# Nanobody variants against Arabidopsis CRRSP14

The starting design is a 124-residue nanobody (VHH) that sits against a mostly helical surface of putative cysteine-rich repeat secretory protein 14 (CRRSP14) from Arabidopsis thaliana.

Target sequence: LNMNNPYLYHKCSANQGEYKLGSLYKKSLDSGIQQLSKDNEVFRGGFVYMDHTDPNGTLRVYITFQCRGDIYGSHCRSCFATARAELFKRCPRDKAAIIWYDQCFLEFSSISTGGKINYDDNICIDTARARPNAKTHTGDDSVLEFLRLFENLTNIAVTKRNNFVKDVEKPALYAAGEKRFGNKKIYVMVQCTHDLTPRACVECVNHNVRQFQDCYEDKPVGLKKGARVLGRSCNFRFERYPFVNAKTSPNYLKF

Starting design: QVQLQESGGGLVQAGGSLRLSCTTSGFTFSYYAFSWFRQAPGEEREFVGAISFSGENTDYADSVKGRFTISRDNAKNTFYLQMNSLKTEDTAVYYCAADRSWYFFYYSSRYDYWGQGTQVTVSS

Backbone model:
Amino acid sequence: LNMNNPYLYHKCSANQGEYKLGSLYKKSLDSGIQQLSKDNEVFRGGFVYMDHTDPNGTLRVYITFQCRGDIYGSHCRSCFATARAELFKRCPRDKAAIIWYDQCFLEFSSISTGGKINYDDNICIDTARARPNAKTHTGDDSVLEFLRLFENLTNIAVTKRNNFVKDVEKPALYAAGEKRFGNKKIYVMVQCTHDLTPRACVECVNHNVRQFQDCYEDKPVGLKKGARVLGRSCNFRFERYPFVNAKTSPNYLKF
Amino acid sequence: QVQLQESGGGLVQAGGSLRLSCTTSGFTFSYYAFSWFRQAPGEEREFVGAISFSGENTDYADSVKGRFTISRDNAKNTFYLQMNSLKTEDTAVYYCAADRSWYFFYYSSRYDYWGQGTQVTVSS
Repeated sequence: LNMNNPYLYHKCSANQGEYKLGSLYKKSLDSGIQQLSKDNEVFRGGFVYMDHTDPNGTLRVYITFQCRGDIYGSHCRSCFATARAELFKRCPRDKAAIIWYDQCFLEFSSISTGGKINYDDNICIDTARARPNAKTHTGDDSVLEFLRLFENLTNIAVTKRNNFVKDVEKPALYAAGEKRFGNKKIYVMVQCTHDLTPRACVECVNHNVRQFQDCYEDKPVGLKKGARVLGRSCNFRFERYPFVNAKTSPNYLKF
Repeated sequence: QVQLQESGGGLVQAGGSLRLSCTTSGFTFSYYAFSWFRQAPGEEREFVGAISFSGENTDYADSVKGRFTISRDNAKNTFYLQMNSLKTEDTAVYYCAADRSWYFFYYSSRYDYWGQGTQVTVSS
């Protein structure tokens, strides 16, 4: 698998306002990001939700970082470094912002959302070109089989532990796999932010996949190119080529 | 178009059983997940149970687990709630709801399609 980590999307959230450079908010934000950067457990586990406060406990910043479920250690740290640099460059004064890369995302906010699904954004990204235009497939059975694949994948994500991270009783909230459809293979992944409960993760993925259907007007999802839907609390992806490392993906499935 | 119609409600003694049906029309049944909600007087509508589009996944509110069973029959475009060991606290109007998704939602605000409701009354 190549080590490229392309930028996918970002959003500067104007509805939480701006901070001034040199302000207590900016100082607290920088302090929280710096603290995160030094925490080896974050990069070993691939996730953190941080409720960070200034020394006097008067101002709170909330930071979320997560690597894709097959990315750990130095690769996860490298993605964080890239995301950190670009997020502040692109959103230099917003109190809330998020940036997504292929291998991770980084978010900060003035409002706590830890443990809760954030439904605010679901960004549809087509892998290499515009939405498919043709009605060339039989339709119904392919769509149902695709939805069943995500049902199975999500059930694994919310029931099976991550065997690459010790002392974790909680399910991985990540699953990836592949399925053969005739002479083609489809590669798939779902992931929730690890602060969600299993129940919330299923709800998030259900919503996330439903948004994909809206993006493509119920066209057969698994019959054309790849796509992904980026959400603030979960995402899914499918492609005609491998895009995760099966050997480092917890509970990788061949259907 | 899209219509959901509950049936099977009524009066039953505590400890008894009742089977609710939700018959649907106006959409392709196999693409939809279904849920039962109920609302007692003075209360908000609460989740009872749900079933995924494939029937492979179900979930129930803690208050009804082990007593209620949800199923679907794609050939009849009908979604069922079998209620056993009924208690007076199960008295409510029961609503079926549908969403075009592979799974289901726990919150009533997430559903676009609703039935009119059927009254279930459990007497002591």

Numbering runs sequentially along each chain, without an antibody scheme. The binder's CDR2 gathers around target Glu151, with Phe53 lying across the neighbouring leucines. In CDR3, Trp102 bridges that helical stretch and a second one, which carries target Glu203, Asn206 and His207. Binder Asp99 and Asp112 form salt bridges with target Arg210.

All structures and outcomes here are computed, and none has been confirmed by experiment.

## p.Phe105Asp

The first candidate puts a carboxylate in place of CDR3 Phe105, whose ring rests against target Asn206. As a result of this edit, predicted affinity toward the target is lost, and the starting design remains the running best.

The model cannot place this variant reliably. One possible cause is repulsion between the new charge and nearby target Glu203.

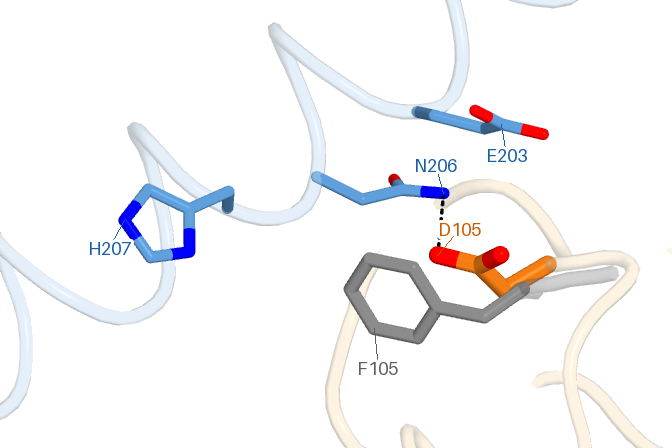
Close-up of p.Phe105Asp, with the old side chain in gray, the new one in orange, and target Glu203, Asn206 and His207 in blue. In every panel, a dashed line is a polar contact in that particular model; some don't hold up in repeat predictions, and the text doesn't count them.

## p.Glu56Asn

Glu56 in CDR2, which only grazes target Glu151, becomes a shorter, neutral amide. The edit is predicted to leave the binder about as able to bind the target, and it is not carried forward.

Asn56 brushes target Arg148 and Glu151. Elsewhere, binder Asp99 loses its salt bridge to target Arg210, while the backbone of binder Arg100 gains a hydrogen bond to it. Position 56 is probably too peripheral to matter much.

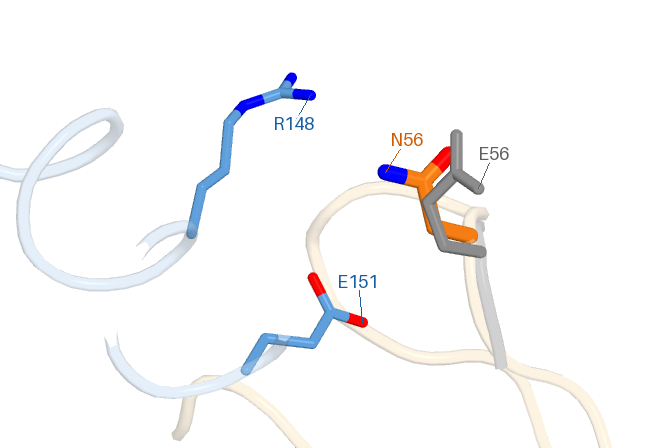
Close-up of p.Glu56Asn with target Arg148 and Glu151.

## p.Phe105Tyr

This edit adds a hydroxyl to binder Phe105, the ring lying against target Asn206. The variant gives approximate parity in predicted affinity, so the starting design stays.

Tyr105 meets target Glu203 as well as Asn206, and hydrogen-bonds to the backbone of Asn206 and His207. Binder Trp102 meanwhile loses touch with target Glu151 and Thr154, which may offset the additions.

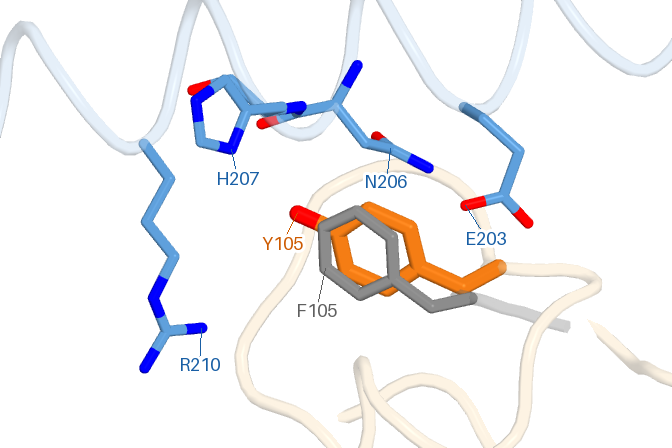
Close-up of p.Phe105Tyr with target Glu203, Asn206, His207 and Arg210.

## p.Phe105Trp

Binder Phe105, still against target Asn206, is exchanged for the larger indole of tryptophan. In this variant, predicted recognition of the target is greatly improved over the running best, and the edit is carried forward.

Trp105 covers both Asn206 and His207 of the target, while binder Tyr31 loses its hydrogen bond to target Asp140. The broader ring may fit this patch well, but the contacts alone do not account for so large a change.

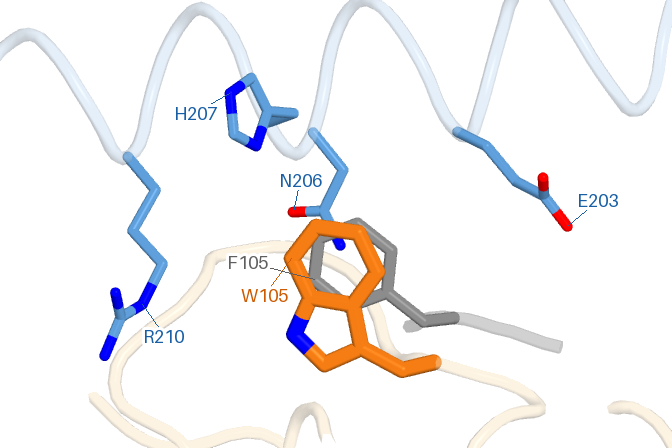
Close-up of p.Phe105Trp with target Glu203, Asn206, His207 and Arg210.

## p.Glu56Tyr

Binder Glu56, just within reach of target Glu151, now becomes aromatic. If this candidate is tested, it is expected to come out roughly level with the running best. Glu56 is retained.

Tyr56 only skims target Glu151 and Asn155, and binder Tyr31 recovers its hydrogen bond to target Asp140. With an acid, an amide and a phenol all faring alike, this position appears to contribute little.

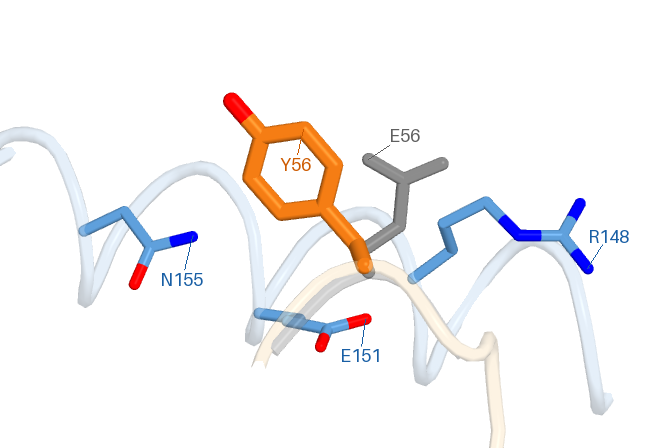
Close-up of p.Glu56Tyr with target Arg148, Glu151 and Asn155.

## p.Trp105Ser

A small, polar serine replaces binder Trp105, which spans target Asn206 and His207. For this edit, the model expects binding to hold about steady, and Trp105 stays in the running best.

Ser105 hydrogen-bonds to target Glu203. Binder Trp102 loses several contacts, while binder Tyr31 and Asn57 gain contact with target Gly139 and Asn155, respectively. A large ring is therefore apparently not essential here, perhaps because a well-placed hydroxyl offers another way to engage the helix.

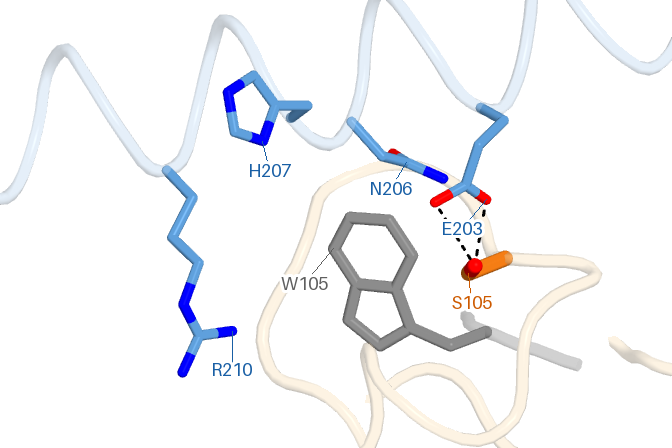
Close-up of p.Trp105Ser with target Glu203, Asn206, His207 and Arg210.

## p.Trp102Tyr

This candidate substitutes tyrosine for CDR3 Trp102, which nestles among target Glu151, Thr154, Val205, Asn206 and Val209. As a result, predicted affinity toward the target is gained, and Tyr102 joins Trp105 in the running best.

The new ring contacts target Leu147, Phe150, Glu151, Asn206 and Val209, and the residue hydrogen-bonds to Thr154. Tyrosine likely suits this partly hydrophobic site by keeping an aromatic face while supplying a partner for the threonine. The gain comes despite loss of the salt bridge between binder Asp112 and target Arg210.

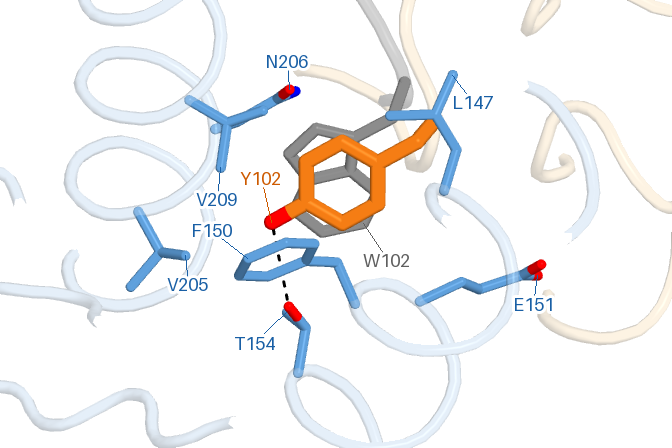
Close-up of p.Trp102Tyr with target Leu147, Phe150, Glu151, Thr154, Val205, Asn206 and Val209.

## p.Ser52Arg/p.Tyr106Asn

CDR2 Ser52, hydrogen-bonded to target Glu151, becomes arginine. CDR3 Tyr106, which lies along target Arg199, Val202 and Glu203 and bonds to Glu203 through its backbone, becomes asparagine. The pair is predicted to leave the binder far less able to bind the target, and neither edit is kept.

No dependable arrangement of the complex emerges. Arginine may be too bulky for the serine's place, and asparagine would give up the ring's broad surface, but their effects cannot be separated.

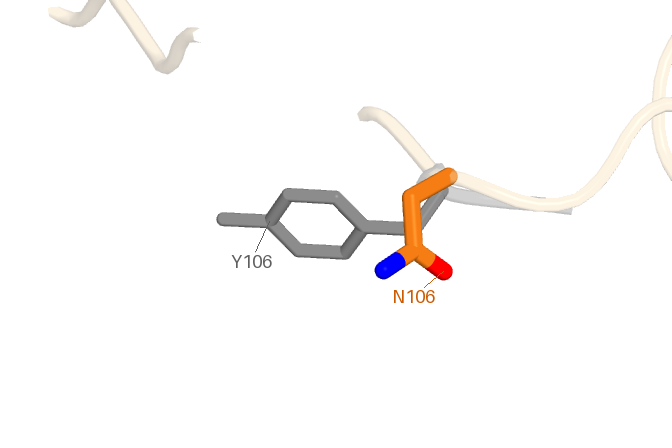
Close-up of p.Tyr106Asn, with the previous binder laid onto the new pose and no target residues drawn.

## p.Phe53Asp/p.Tyr107Gln

Aspartate replaces CDR2 Phe53, which covers target Leu144, Leu147, Arg148 and Glu151. Glutamine replaces CDR3 Tyr107, which leans on target Glu203. The variant gives a large loss in predicted affinity, leaving the running best unchanged.

The binder's placement is too uncertain to read contacts from it. A carboxylate among leucines and beside target Glu151 would plausibly be costly, although this candidate does not isolate that edit.

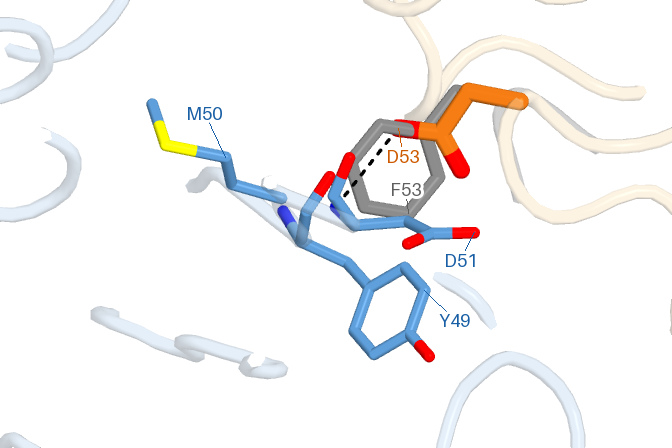
Close-up of p.Phe53Asp, with the previous binder laid onto the new pose and target Tyr49, Met50 and Asp51 drawn.

## p.Trp105Leu/p.Tyr107Gln

Binder Trp105, now touching target Glu203, Asn206 and His207, becomes leucine, and binder Tyr107, against Glu203, becomes glutamine. In this variant, modelled recognition of the target is poorer than in the running best, so both edits are dropped.

Leu105 keeps target Glu203 and Asn206 but misses His207. Gln107 stays against Glu203 and adds a backbone hydrogen bond to it. Binder Ser101 loses its hydrogen bond to target Asn206, and binder Arg110 its salt bridge to target Glu203. These losses along the loop may explain the decline, which could stem from either edit.

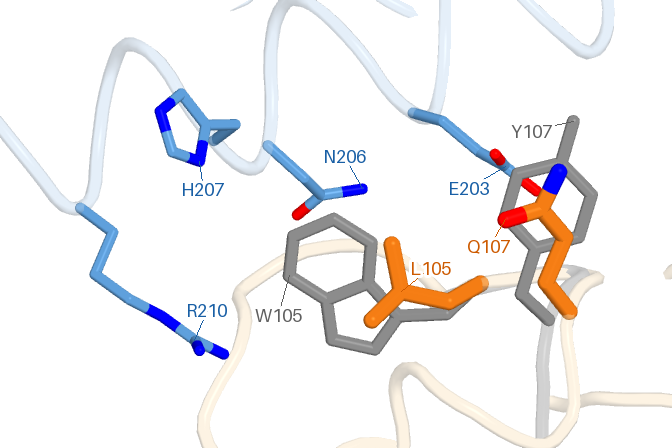
Close-up of p.Trp105Leu/p.Tyr107Gln with target Glu203, Asn206, His207 and Arg210.

## p.Phe53Trp/p.Tyr107Glu

Binder Phe53, over target Leu144, Leu147, Arg148 and Glu151, becomes tryptophan, while binder Tyr107, beside target Glu203, becomes glutamate. If this pair is tested, it is expected to come out ahead of the running best. Both edits are carried forward.

Trp53 still covers the leucines and Arg148, and hydrogen-bonds to target Glu151. Glu107 makes a backbone hydrogen bond to target Glu203, though it also brings like charges together. An indole offers hydrophobic surface and a hydrogen-bond donor, which may suit the mixed patch under position 53, but neither edit can be credited alone.

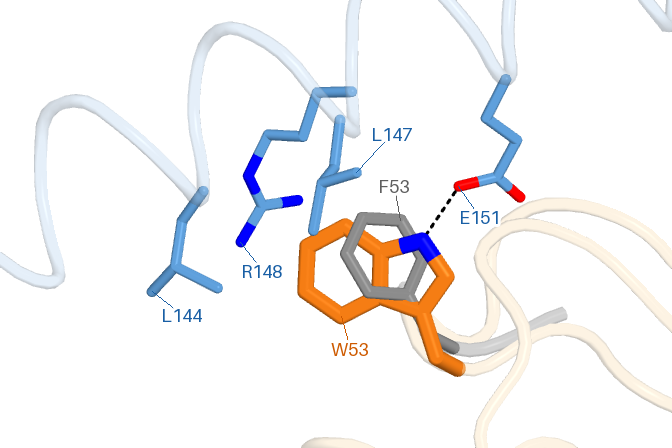
Close-up of p.Phe53Trp with target Leu144, Leu147, Arg148 and Glu151.

## p.Asp99Ala/p.Arg100Tyr

In CDR3, alanine replaces Asp99, the salt-bridge partner of target Arg210, and tyrosine replaces Arg100, whose backbone hydrogen-bonds to the same arginine. As a result of these edits, much predicted affinity is lost, and the running best stands.

The model finds no trustworthy docking. Removing the charge pair is a plausible cause, as is a change in loop shape from either substitution.

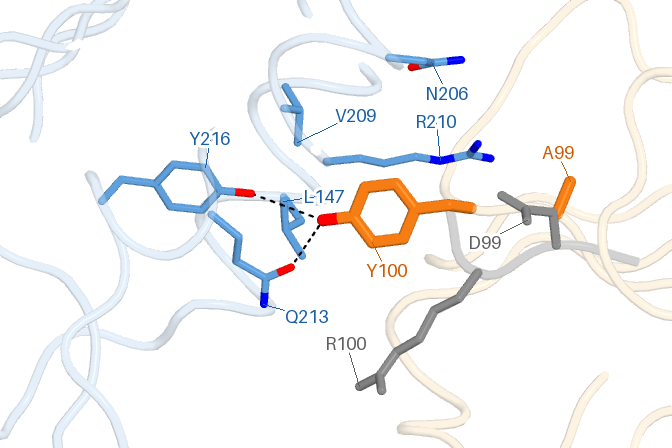
Close-up of p.Asp99Ala/p.Arg100Tyr with target Leu147, Asn206, Val209, Arg210, Gln213 and Tyr216.

## p.Tyr106Asp

Binder Tyr106, stretched along target Arg199, Val202 and Glu203 with a backbone hydrogen bond to Glu203, becomes aspartate. For this edit, the model expects binding to fall sharply. Tyr106 is retained.

The modelled complex is unreliable, but here a single edit is responsible. Aspartate probably both uncovers the surface around target Val202 and puts an unwelcome charge near Glu203.

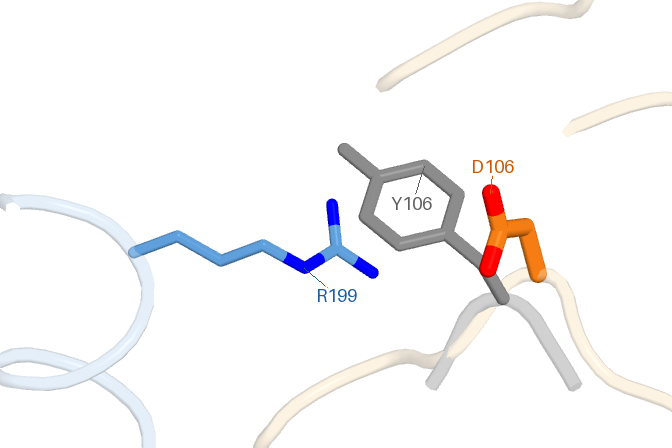
Close-up of p.Tyr106Asp, with the previous binder laid onto the new pose and target Arg199 drawn.

## p.Trp105Gln

A flexible glutamine replaces binder Trp105, which rests on target Glu203, Asn206 and His207. The edit is predicted to leave the binder less able to bind the target, and it is not kept.

Gln105 touches and hydrogen-bonds to target Asn206 only. Target Glu203 also loses its hydrogen bonds from the backbone of binder Tyr106 and Glu107, and its salt bridge with binder Arg110. Since serine is tolerated in an earlier background, this loosening around Glu203 is a likelier cause than polarity or size alone.

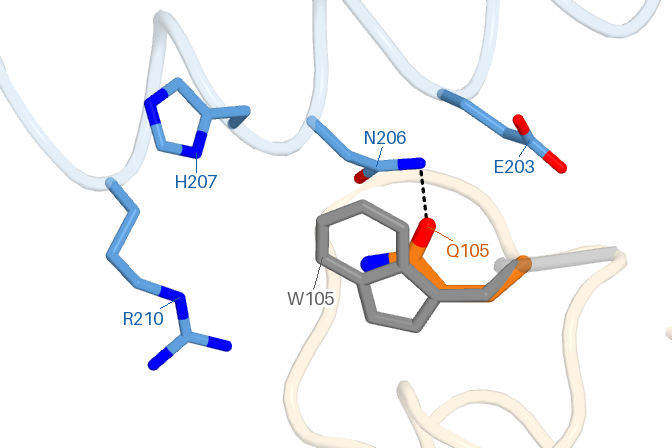
Close-up of p.Trp105Gln with target Glu203, Asn206, His207 and Arg210.

## p.Phe53Trp/p.Trp102Tyr/p.Phe105Trp/p.Tyr107Glu

The best design overall combines these four edits. Its interface is modelled with confidence, and its predicted binding is far better than that of the starting design.

Final sequence: QVQLQESGGGLVQAGGSLRLSCTTSGFTFSYYAFSWFRQAPGEEREFVGAISWSGENTDYADSVKGRFTISRDNAKNTFYLQMNSLKTEDTAVYYCAADRSYYFWYESSRYDYWGQGTQVTVSS

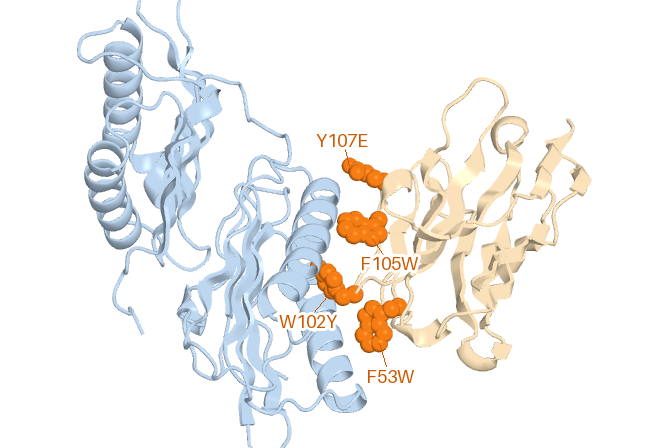
The whole final complex, with the target in pale blue, the binder in pale orange and the side chains that differ from the start as orange spheres.

## What this target wants from a binder

The predictions favor aromatic side chains across both helical stretches, supported by polar contacts. At binder position 102 they prefer tyrosine, which fits between the stretches and bonds to target Thr154. At 106 they favor keeping tyrosine along target Arg199, Val202 and Glu203. At 105, tryptophan does much better than phenylalanine, although serine matches it in one background, so size is no simple guide. Tryptophan at 53, over the target's leucines, is favored together with glutamate at 107.

Around this core, the favored designs keep small polar CDR2 residues, including Ser52, at target Glu151, and binder Asp99 opposite target Arg210, though neither residue is varied alone. Binder position 56 tolerates both replacements tried.

The predictions argue against aspartate at binder position 105 or 106 and glutamine at 105. On the weaker evidence of paired edits, they also disfavor arginine at 52, aspartate at 53, leucine at 105, asparagine at 106, glutamine at 107, and alanine at 99 with tyrosine at 100.